Side-chain swaps in a minibinder for an anti-anti-sigma factor

The target is an anti-anti-sigma factor from Gammaproteobacteria.

Target sequence: MSTSNAQYAVHDGSYVIKLSGNVRMTLCAELDSFVETMLGDAEFSGVLLDLTHATAVDSTTLGLFAKIALGCAEKGQEKPLMACSAEDVLLMVKSMGLGRHFVIIGAMPDGDERFDASDLRNLPQIDSSQQEVCRRVLEAHQILIKLDENNQHVFRDVVALLEKEQQMGKGLS

Starting binder sequence: MSLIEELKKLLEEAKEKTIENDLLKTLIEIIEVYLKQLSEVGEDEEYKPMLQKIRAAVDNLVDYVEFSYKKQNQ

Predicted complex (target, then binder):
């Protein structure tokens, strides 16, 4: 129940990212690093975010979803897909203004050969310093604010806290 | 339990913890701001998106404070 996992598959530039369990900032380094690799792939042609086994997401994770959507738009790609069936997770996604940036479907497609999830692999694990986590968490929140101006009010103080933390952590720990 | 009740409980727990931690103090201040906002608008259906944003932010902040504490004690 409390465990979380992040997995991927890729075939001819078409990616599947599967998130399971309570997906929190503890996976942010792995997910953020993978998103950067994916968006840098010269063959990148699309992505499906499989949330069908996710039970919860936090604001950092939602910021990384926003990074995916904005990255796709920047490359002139179609909107990414999101498979999501749990009402509480879907409500969270929509509340952040992500609903218009994904094509949301109720289940993983069975007959769509673009997005094959038969050989999922775990994302490479990353051991992260506090400074590195702070940077990624701050960026995720800044992207949420960029995505939708209605996010600014709620996350303003979170961003200020993280900016202060980043400043204090510039030295070697 | 409503979000307001959850935040009040979290606030009490945070105030009872260790002495003099700047990050914990900032977390407390942020929760107090959220509680003031919620007391003005309530938890009605029309404010549900704001409630969800606050819940996501609080979950993240609690995790970040816990992560920071663990790194300081390594």
């Amino acid at each position: 129940m409390s465990t979380s996992n992040a997995q991927y598959a890729v075939h001819d530039g078409s990616y599947v990212i599967k998130l399971s369990g309570n997906v929190r900032m503890t996976l942010c380094a792995e997910l953020d690093s993978f998103v950067e690799t994916m968006l840098g792939d010269a063959e990148f042609s699309g992505v499906l975010l499989d949330l069908t086994h996710a039970t919860a997401v936090d604001s950092t994770t939602l910021g990384l979803f926003a990074k995916i959507a904005l990255g796709c738009a920047e490359k002139g790609q179609e909107k990414p897909l999101m498979a999501c069936s749990a009402e509480d997770v879907l409500l969270m996604v929509k509340s952040m203004g992500l609903g218009r940036h994904f094509v949301i479907i109720g289940a993983m497609p069975d007959g769509d050969e673009r997005f094959d999830a038969s050989d999922l692999r775990n994302l490479p694990q990353i051991d992260s310093s506090q400074q590195e986590v702070c940077r990624r968490v701050l960026e995720a929140h800044q992207i949420l604010i960029k995505l939708d101006e209605n996010n600014q009010h709620v996350f303003r103080d979170v961003v200020a806290l993280l900016e202060k933390e980043q400043q204090m952590g510039k030295g070697l720990s | 339990m409503s979000l307001i009740e959850e935040l009040k409980k979290l606030l009490e727990e945070a105030k009872e913890k260790t002495i003099e931690n700047d990050l914990l103090k900032t977390l407390i201040e942020i929760i107090e701001v959220y509680l003031k906002q919620l007391s003005e608008v309530g938890e009605d259906e029309e404010y549900k998106p704001m409630l969800q944003k606050i819940r996501a932010a609080v979950d993240n902040l609690v995790d970040y404070v816990e992560f920071s504490y663990k790194k300081q004690n390594q």

All structures and effects on binding described here are a computational model's estimates, and none has been measured.

The starting binder is the first template, the design to which swaps are applied and against which they are judged. The first variant combines Leu23Ile in helix 2 with Pro49Gly in helix 3. Leu23 rests against the target's Leu161 and Glu165, and Pro49 against its Ser95. The variant is predicted to bind worse. Ile23 keeps Glu165 but loses Leu161, and Gly49 only grazes Ser95. Poorer packing or glycine's flexibility could be responsible, but the two swaps cannot be separated.

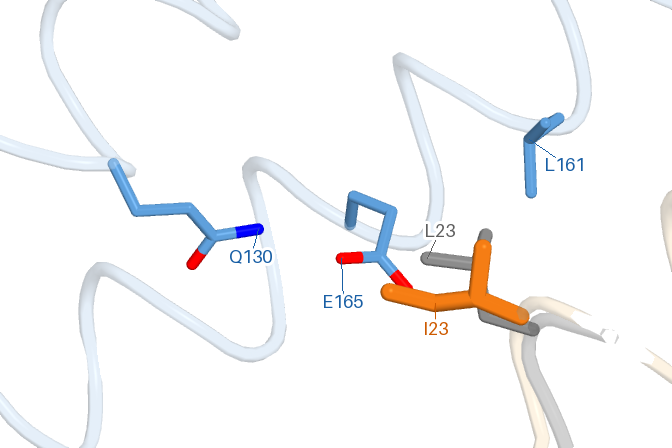
Leu23Ile near target Leu161 and Glu165, with the old side chain in gray, the new one in orange and target residues in blue. Dashes in these pictures mark polar contacts in a single prediction; the discussion ignores those that don't recur across predictions.

Asn60Arg replaces a helix 3 residue that hydrogen-bonds to the target's Thr60. The predicted effect is strongly negative. The variant has no reliable bound position, so its contacts cannot be read. Arginine may simply be too long for a site that accommodates a short polar group.

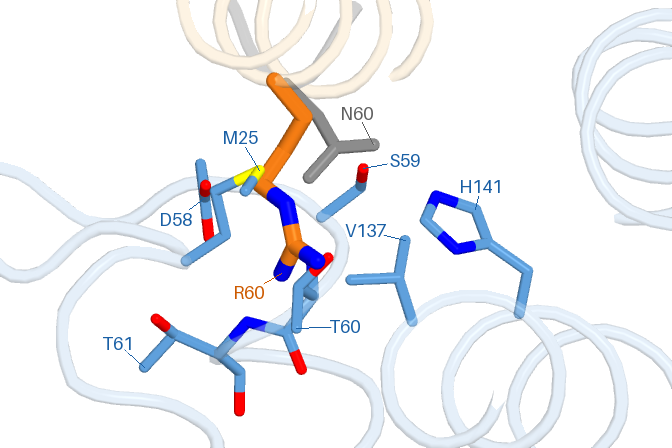
Asn60Arg, with the variant overlaid on the template's pose, near target Asp58, Ser59 and Thr60.

Ile54Ala shortens a helix 3 side chain that only brushes the target's Val154. This variant ranks lower. Ala54 makes no lasting contact with the target, and the binder's Ile30 loses its packing on target Leu161. Isoleucine may contribute indirectly, by supporting the binder's own helices.

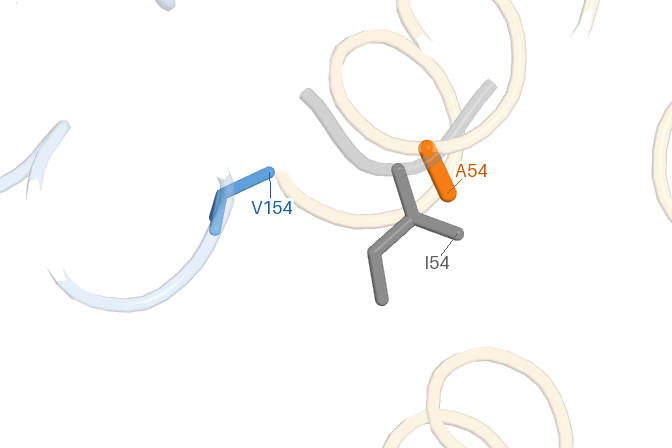
Ile54Ala beside target Val154.

Ala56, in helix 3, lies against the target's Ser59 and Met92 and forms a backbone hydrogen bond to Ser59. The swap Ala56Asn is expected to give a much weaker binder. Asparagine hydrogen-bonds to target Val57 and Ser59 and touches Asp58, but gives up Met92. The new bonds probably cannot repay the cost of fitting a larger, polar group into a close approach between the chains.

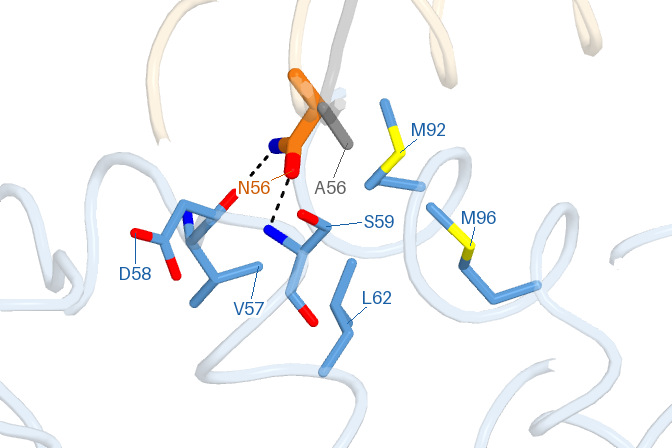
Ala56Asn among target Val57, Asp58, Ser59 and Met92.

Tyr64Trp changes a helix 3 aromatic that packs against target Met25, Cys134, Leu161, Leu162 and Glu165, with a hydrogen bond to Glu165. The swap is predicted to strengthen binding, and this variant becomes the template. Tryptophan keeps Met25, Cys134 and Leu162, and trades Leu161 and Glu165 for Val133 and Val137. Its broader ring likely fills this hydrophobic pocket more fully. Meanwhile, the binder's Thr26 takes up a hydrogen bond to Glu165.

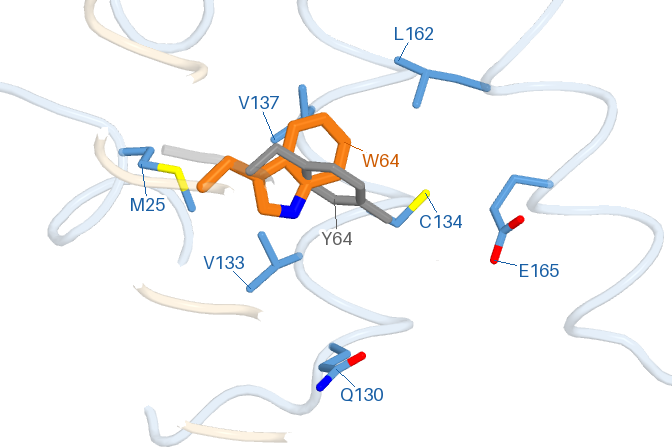
Tyr64Trp with target Met25, Val133, Cys134, Val137, Leu162 and Glu165.

In the template, helix 3 residue Lys53 lies along the target's Met96 and Val154 and hydrogen-bonds to Asn151 and the backbone of Ser95. Lys53Arg leaves predicted binding essentially unchanged, and lysine stays. Arginine preserves these interactions and adds packing against Asn150 and Asn151. One long, flexible cation apparently serves as well as the other.

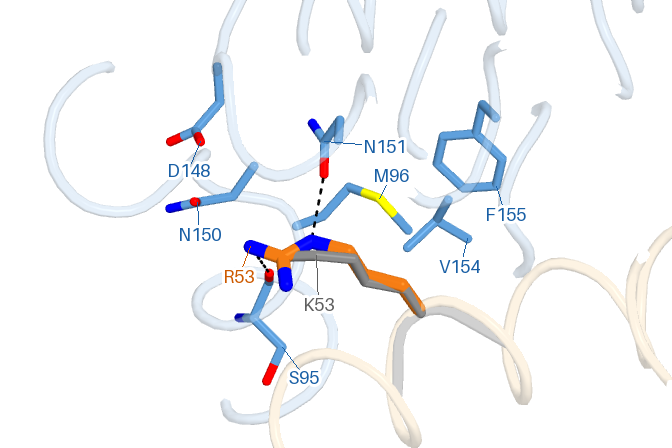
Lys53Arg near target Ser95, Met96, Asn150, Asn151 and Val154.

Ala57Pro alters a helix 3 residue in light contact with target Ser59 and Phe155. The variant ranks far lower, and no dependable arrangement of the complex emerges. Proline cannot donate the backbone hydrogen bond a helix needs, so it probably distorts helix 3 in the middle of the binding face.

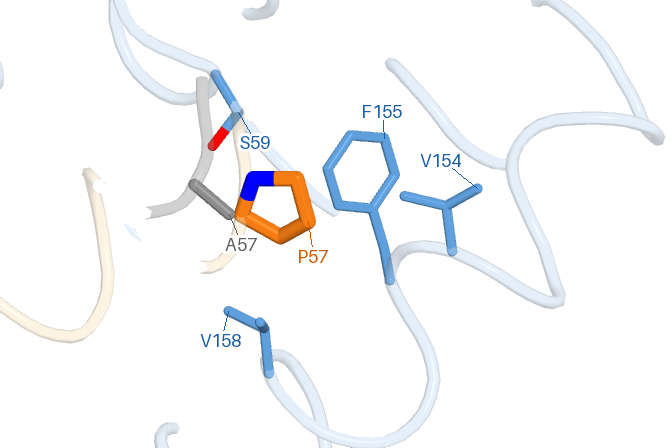
Ala57Pro near target Ser59 and Phe155.

Thr26Ser and Glu29Leu are made together in helix 2. Both original residues touch the target's Leu161, and Thr26 also hydrogen-bonds to Glu165. The pair is predicted to bind much worse. Ser26 retains Leu161 but not the hydrogen bond, Leu29 finds no steady partner, and the binder's Ile30 comes off target Val158 and Leu162. Helix 2 seems to seat differently, though neither swap can be singled out.

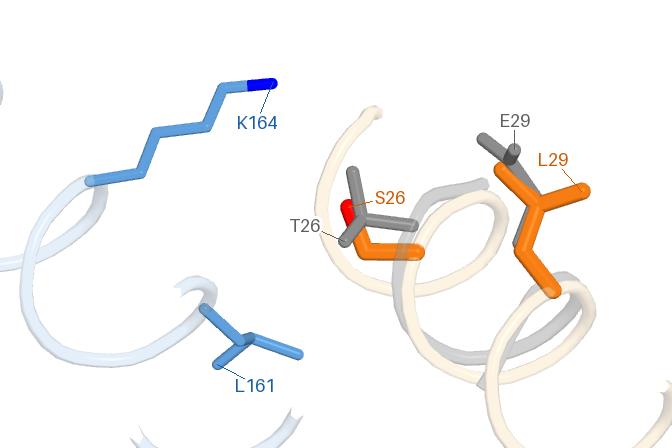
Thr26Ser and Glu29Leu, with the template overlaid on the variant's pose, near target Leu161 and Lys164.

Tyr34Phe removes the hydroxyl from a helix 2 ring that rests on the target's Val158. The predicted effect is negative. Phenylalanine keeps Val158 and also reaches Phe155, so its own contacts do not explain the decline. The hydroxyl made a hydrogen bond to target Val154's backbone in the starting design, and keeping that polar option may matter.

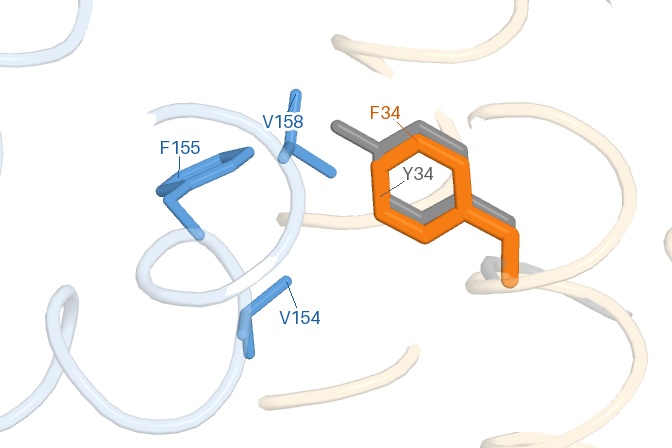
Tyr34Phe beside target Val154, Phe155 and Val158.

Asp22Leu replaces a residue early in helix 2 that makes only glancing contact with the target's Glu165. This variant is expected to be a far weaker binder. Leu22 has no persistent target contact, and the small shifts elsewhere hardly account for so large an effect. Aspartate often stabilizes the start of a helix, a role leucine would fill poorly.

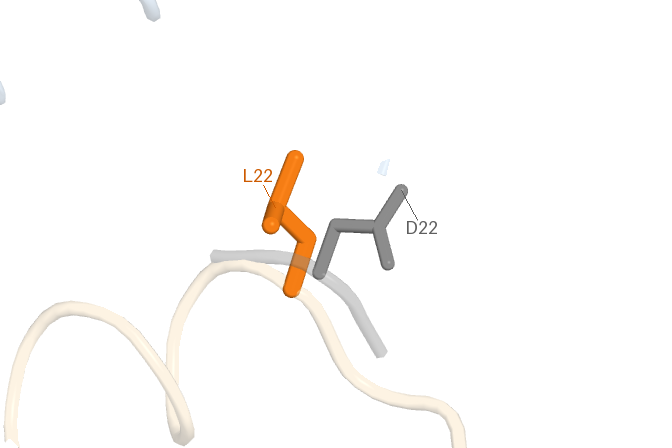
Asp22Leu, with the template overlaid on the variant's pose and no target residue near enough to draw.

Lys53His returns to the lysine that spans target Met96 and Val154 and bonds to Ser95 and Asn151. It is predicted to weaken binding sharply. Histidine keeps Met96, Val154 and Asn151 and adds Phe155, but loses the bond to Ser95. Helix 2 contacts also rearrange. Since arginine is tolerated, the difficulty may lie in the shape of the rigid, polar ring.

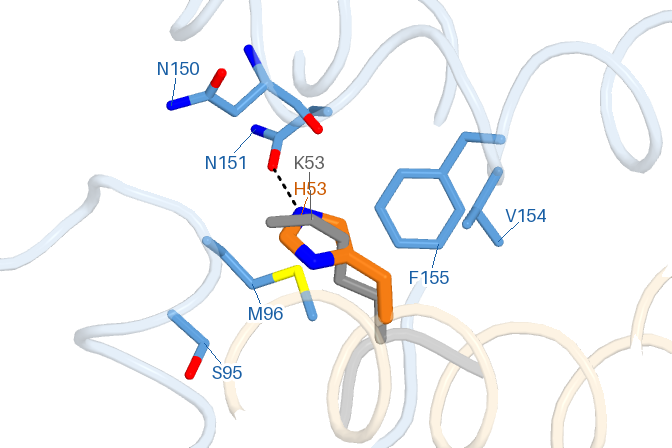
Lys53His near target Ser95, Met96, Asn151, Val154 and Phe155.

The next variant pairs Ile30Val with Ala56Ser. Ile30, in helix 2, covers the target's Val158, Leu161 and Leu162, while Ala56 sits against its Asp58, Ser59 and Met92. The variant ranks much lower. Val30 only skims Leu161, and Ser56 keeps Met92 and bonds to the Ser59 backbone but no longer packs against Asp58 or Ser59. Lost hydrophobic cover and added polarity at position 56 are both plausible causes, the latter echoing Ala56Asn.

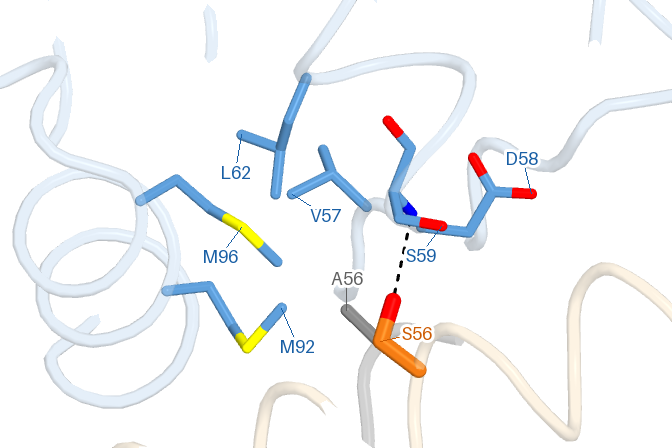
Ala56Ser among target Asp58, Ser59 and Met92.

Glu29Ile is combined with Gln52Ile. Glu29 touches the target's Leu161, and Gln52, in helix 3, touches its Leu91 and Ser95. The variant ranks about level with the template, which is retained. Ile52 adds contact with Met92, whereas Ile29 does not engage the target. Either both swaps matter little or their effects cancel, but the contact made by Glu29 appears dispensable.

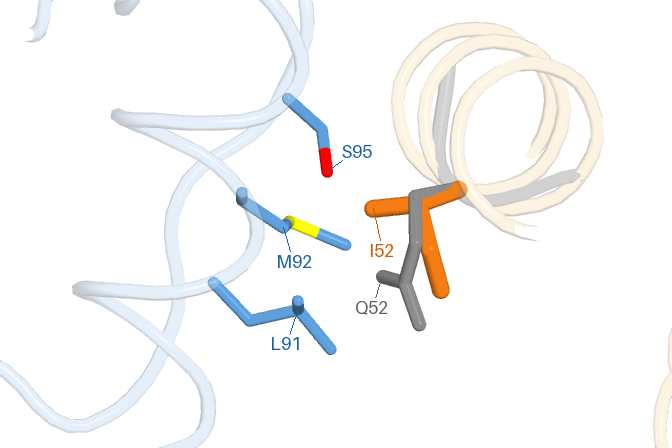
Gln52Ile beside target Leu91, Met92 and Ser95.

Glu29Leu and Tyr34Ile together change helix 2 residues that touch target Leu161 and Val158, respectively. The predicted effect is large and negative, and the binder cannot be placed on the target with confidence. Losing the aromatic ring may be costly, but Glu29Leu also appeared in an earlier low-ranking pair, so the cause remains open.

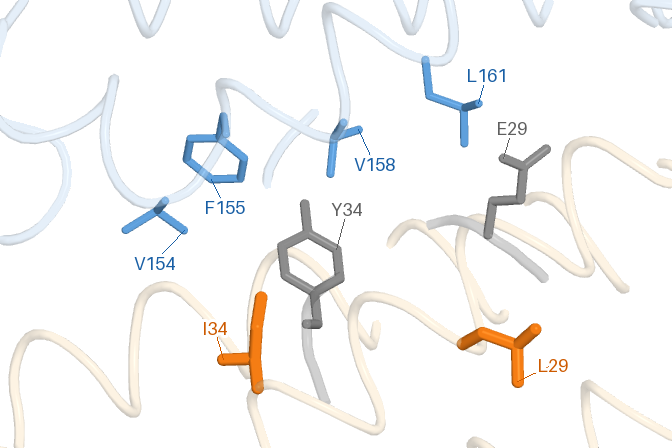
Tyr34Ile and Glu29Leu near target Val154, Phe155, Val158 and Leu161.

Val33Phe enlarges a helix 2 side chain that packs against the target's Asp157 and Val158. The variant is predicted to bind far worse. Phe33 loses both partners and merely brushes His153, and the binder's Thr26, Glu29 and Ile30 also lose interactions. The ring is probably too bulky for the space valine occupies, and displaces the helix.

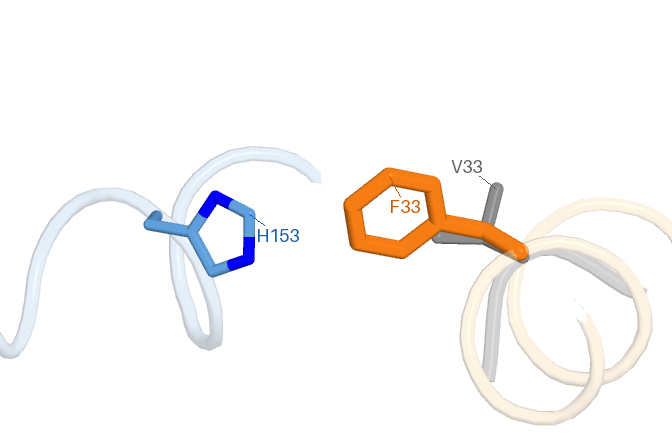
Val33Phe, with the template overlaid on the variant's pose, near target His153.

Asp59Tyr and Asp63Ala replace neighboring acids on helix 3. Asp59 packs against the target's Arg24 and makes a backbone hydrogen bond to it. Asp63 touches target Met25 and forms a salt bridge with Arg24, but also lies near the like-charged Asp58. This variant is expected to be a stronger binder and becomes the template. Tyr59 spreads across Arg24, Asp58 and Met92, while Ala63 still touches Arg24 and Met25. Wider packing and relief of charge repulsion together seem to outweigh the lost salt bridge, though each swap's share is unknown.

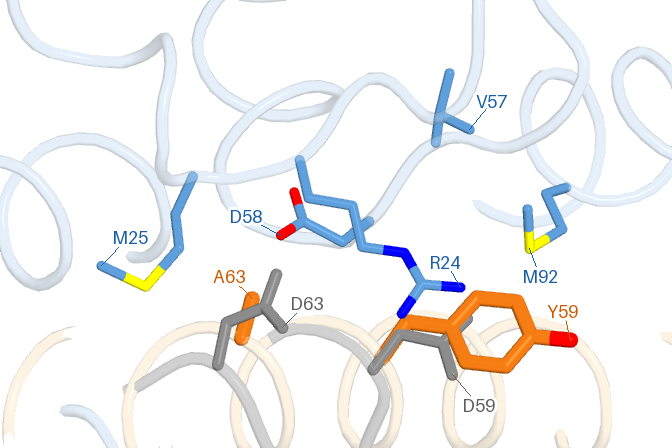
Asp59Tyr and Asp63Ala near target Arg24, Met25, Asp58 and Met92.

Phe67Asn changes a residue late in helix 3 that lies on the target's Gln130 and Val133. The swap is predicted to weaken binding. The binder is modelled in a different pose, with Asn67 only grazing target Ser45 and Gln77. The phenyl ring likely helps anchor this end of the helix in a way a small amide cannot.

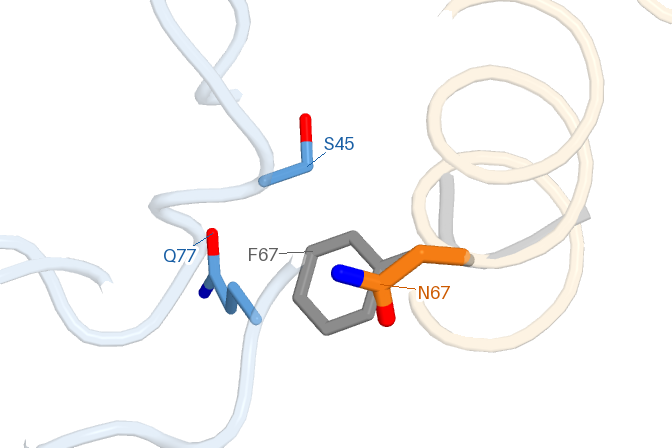
Phe67Asn, with the template overlaid on the variant's pose, near target Ser45 and Gln77.

Lys53Ile is paired with Asn60Asp. Lys53 packs against target Ser95, Met96 and Val154 and bonds to Ser95 and Asn151, while Asn60 touches target Asp58 and bonds to Thr60. Predicted binding is about the same, so the template stands. Ile53 loses the hydrogen bonds but extends its packing to Asn150 and Phe155. Asp60 still bonds to Thr60, although it puts a negative charge beside Asp58. Gains and losses may offset each other, but lysine's charge is evidently not essential in this combination.

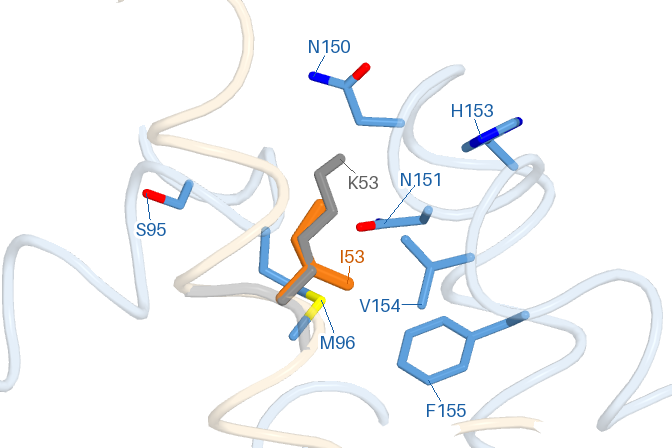
Lys53Ile near target Ser95, Met96, Asn150, Val154 and Phe155.

The best design overall carries Tyr64Trp, Asp59Tyr and Asp63Ala. It is predicted to bind far better than the starting design, and its interface is modelled with confidence.

Final binder sequence: MSLIEELKKLLEEAKEKTIENDLLKTLIEIIEVYLKQLSEVGEDEEYKPMLQKIRAAVYNLVAWVEFSYKKQNQ

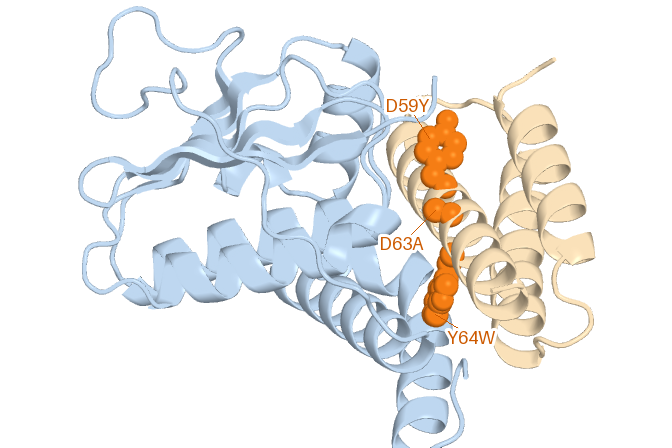
The final complex, with the target in pale blue, the binder in pale orange and the side chains that differ from the start as orange spheres.

The predictions favor a binder whose helix 3 offers large aromatic side chains to the target's nonpolar surfaces. Trp64 fills the pocket formed by target Met25, Val133, Cys134, Val137 and Leu162, and Phe67 covers Gln130 and Val133. Near target Arg24 and Asp58, Tyr59 with Ala63 is preferred to a pair of acids. Position 56, against target Ser59, does best as alanine, and position 60 suits a short polar residue that can bond to target Thr60. Position 53, over target Met96 and Val154, accepts lysine or arginine, and isoleucine at least alongside Asp60.

On helix 2, the predictions favor keeping Leu23, Thr26, Ile30, Val33 and Tyr34 along the target helix that runs from Val154 to Glu165. They disfavor extra bulk at binder positions 33, 56 and 60, histidine at 53, and proline in the middle of helix 3. Asp22 and Ile54 are also worth keeping, since replacing either is predicted to weaken binding even though both have little contact with the target.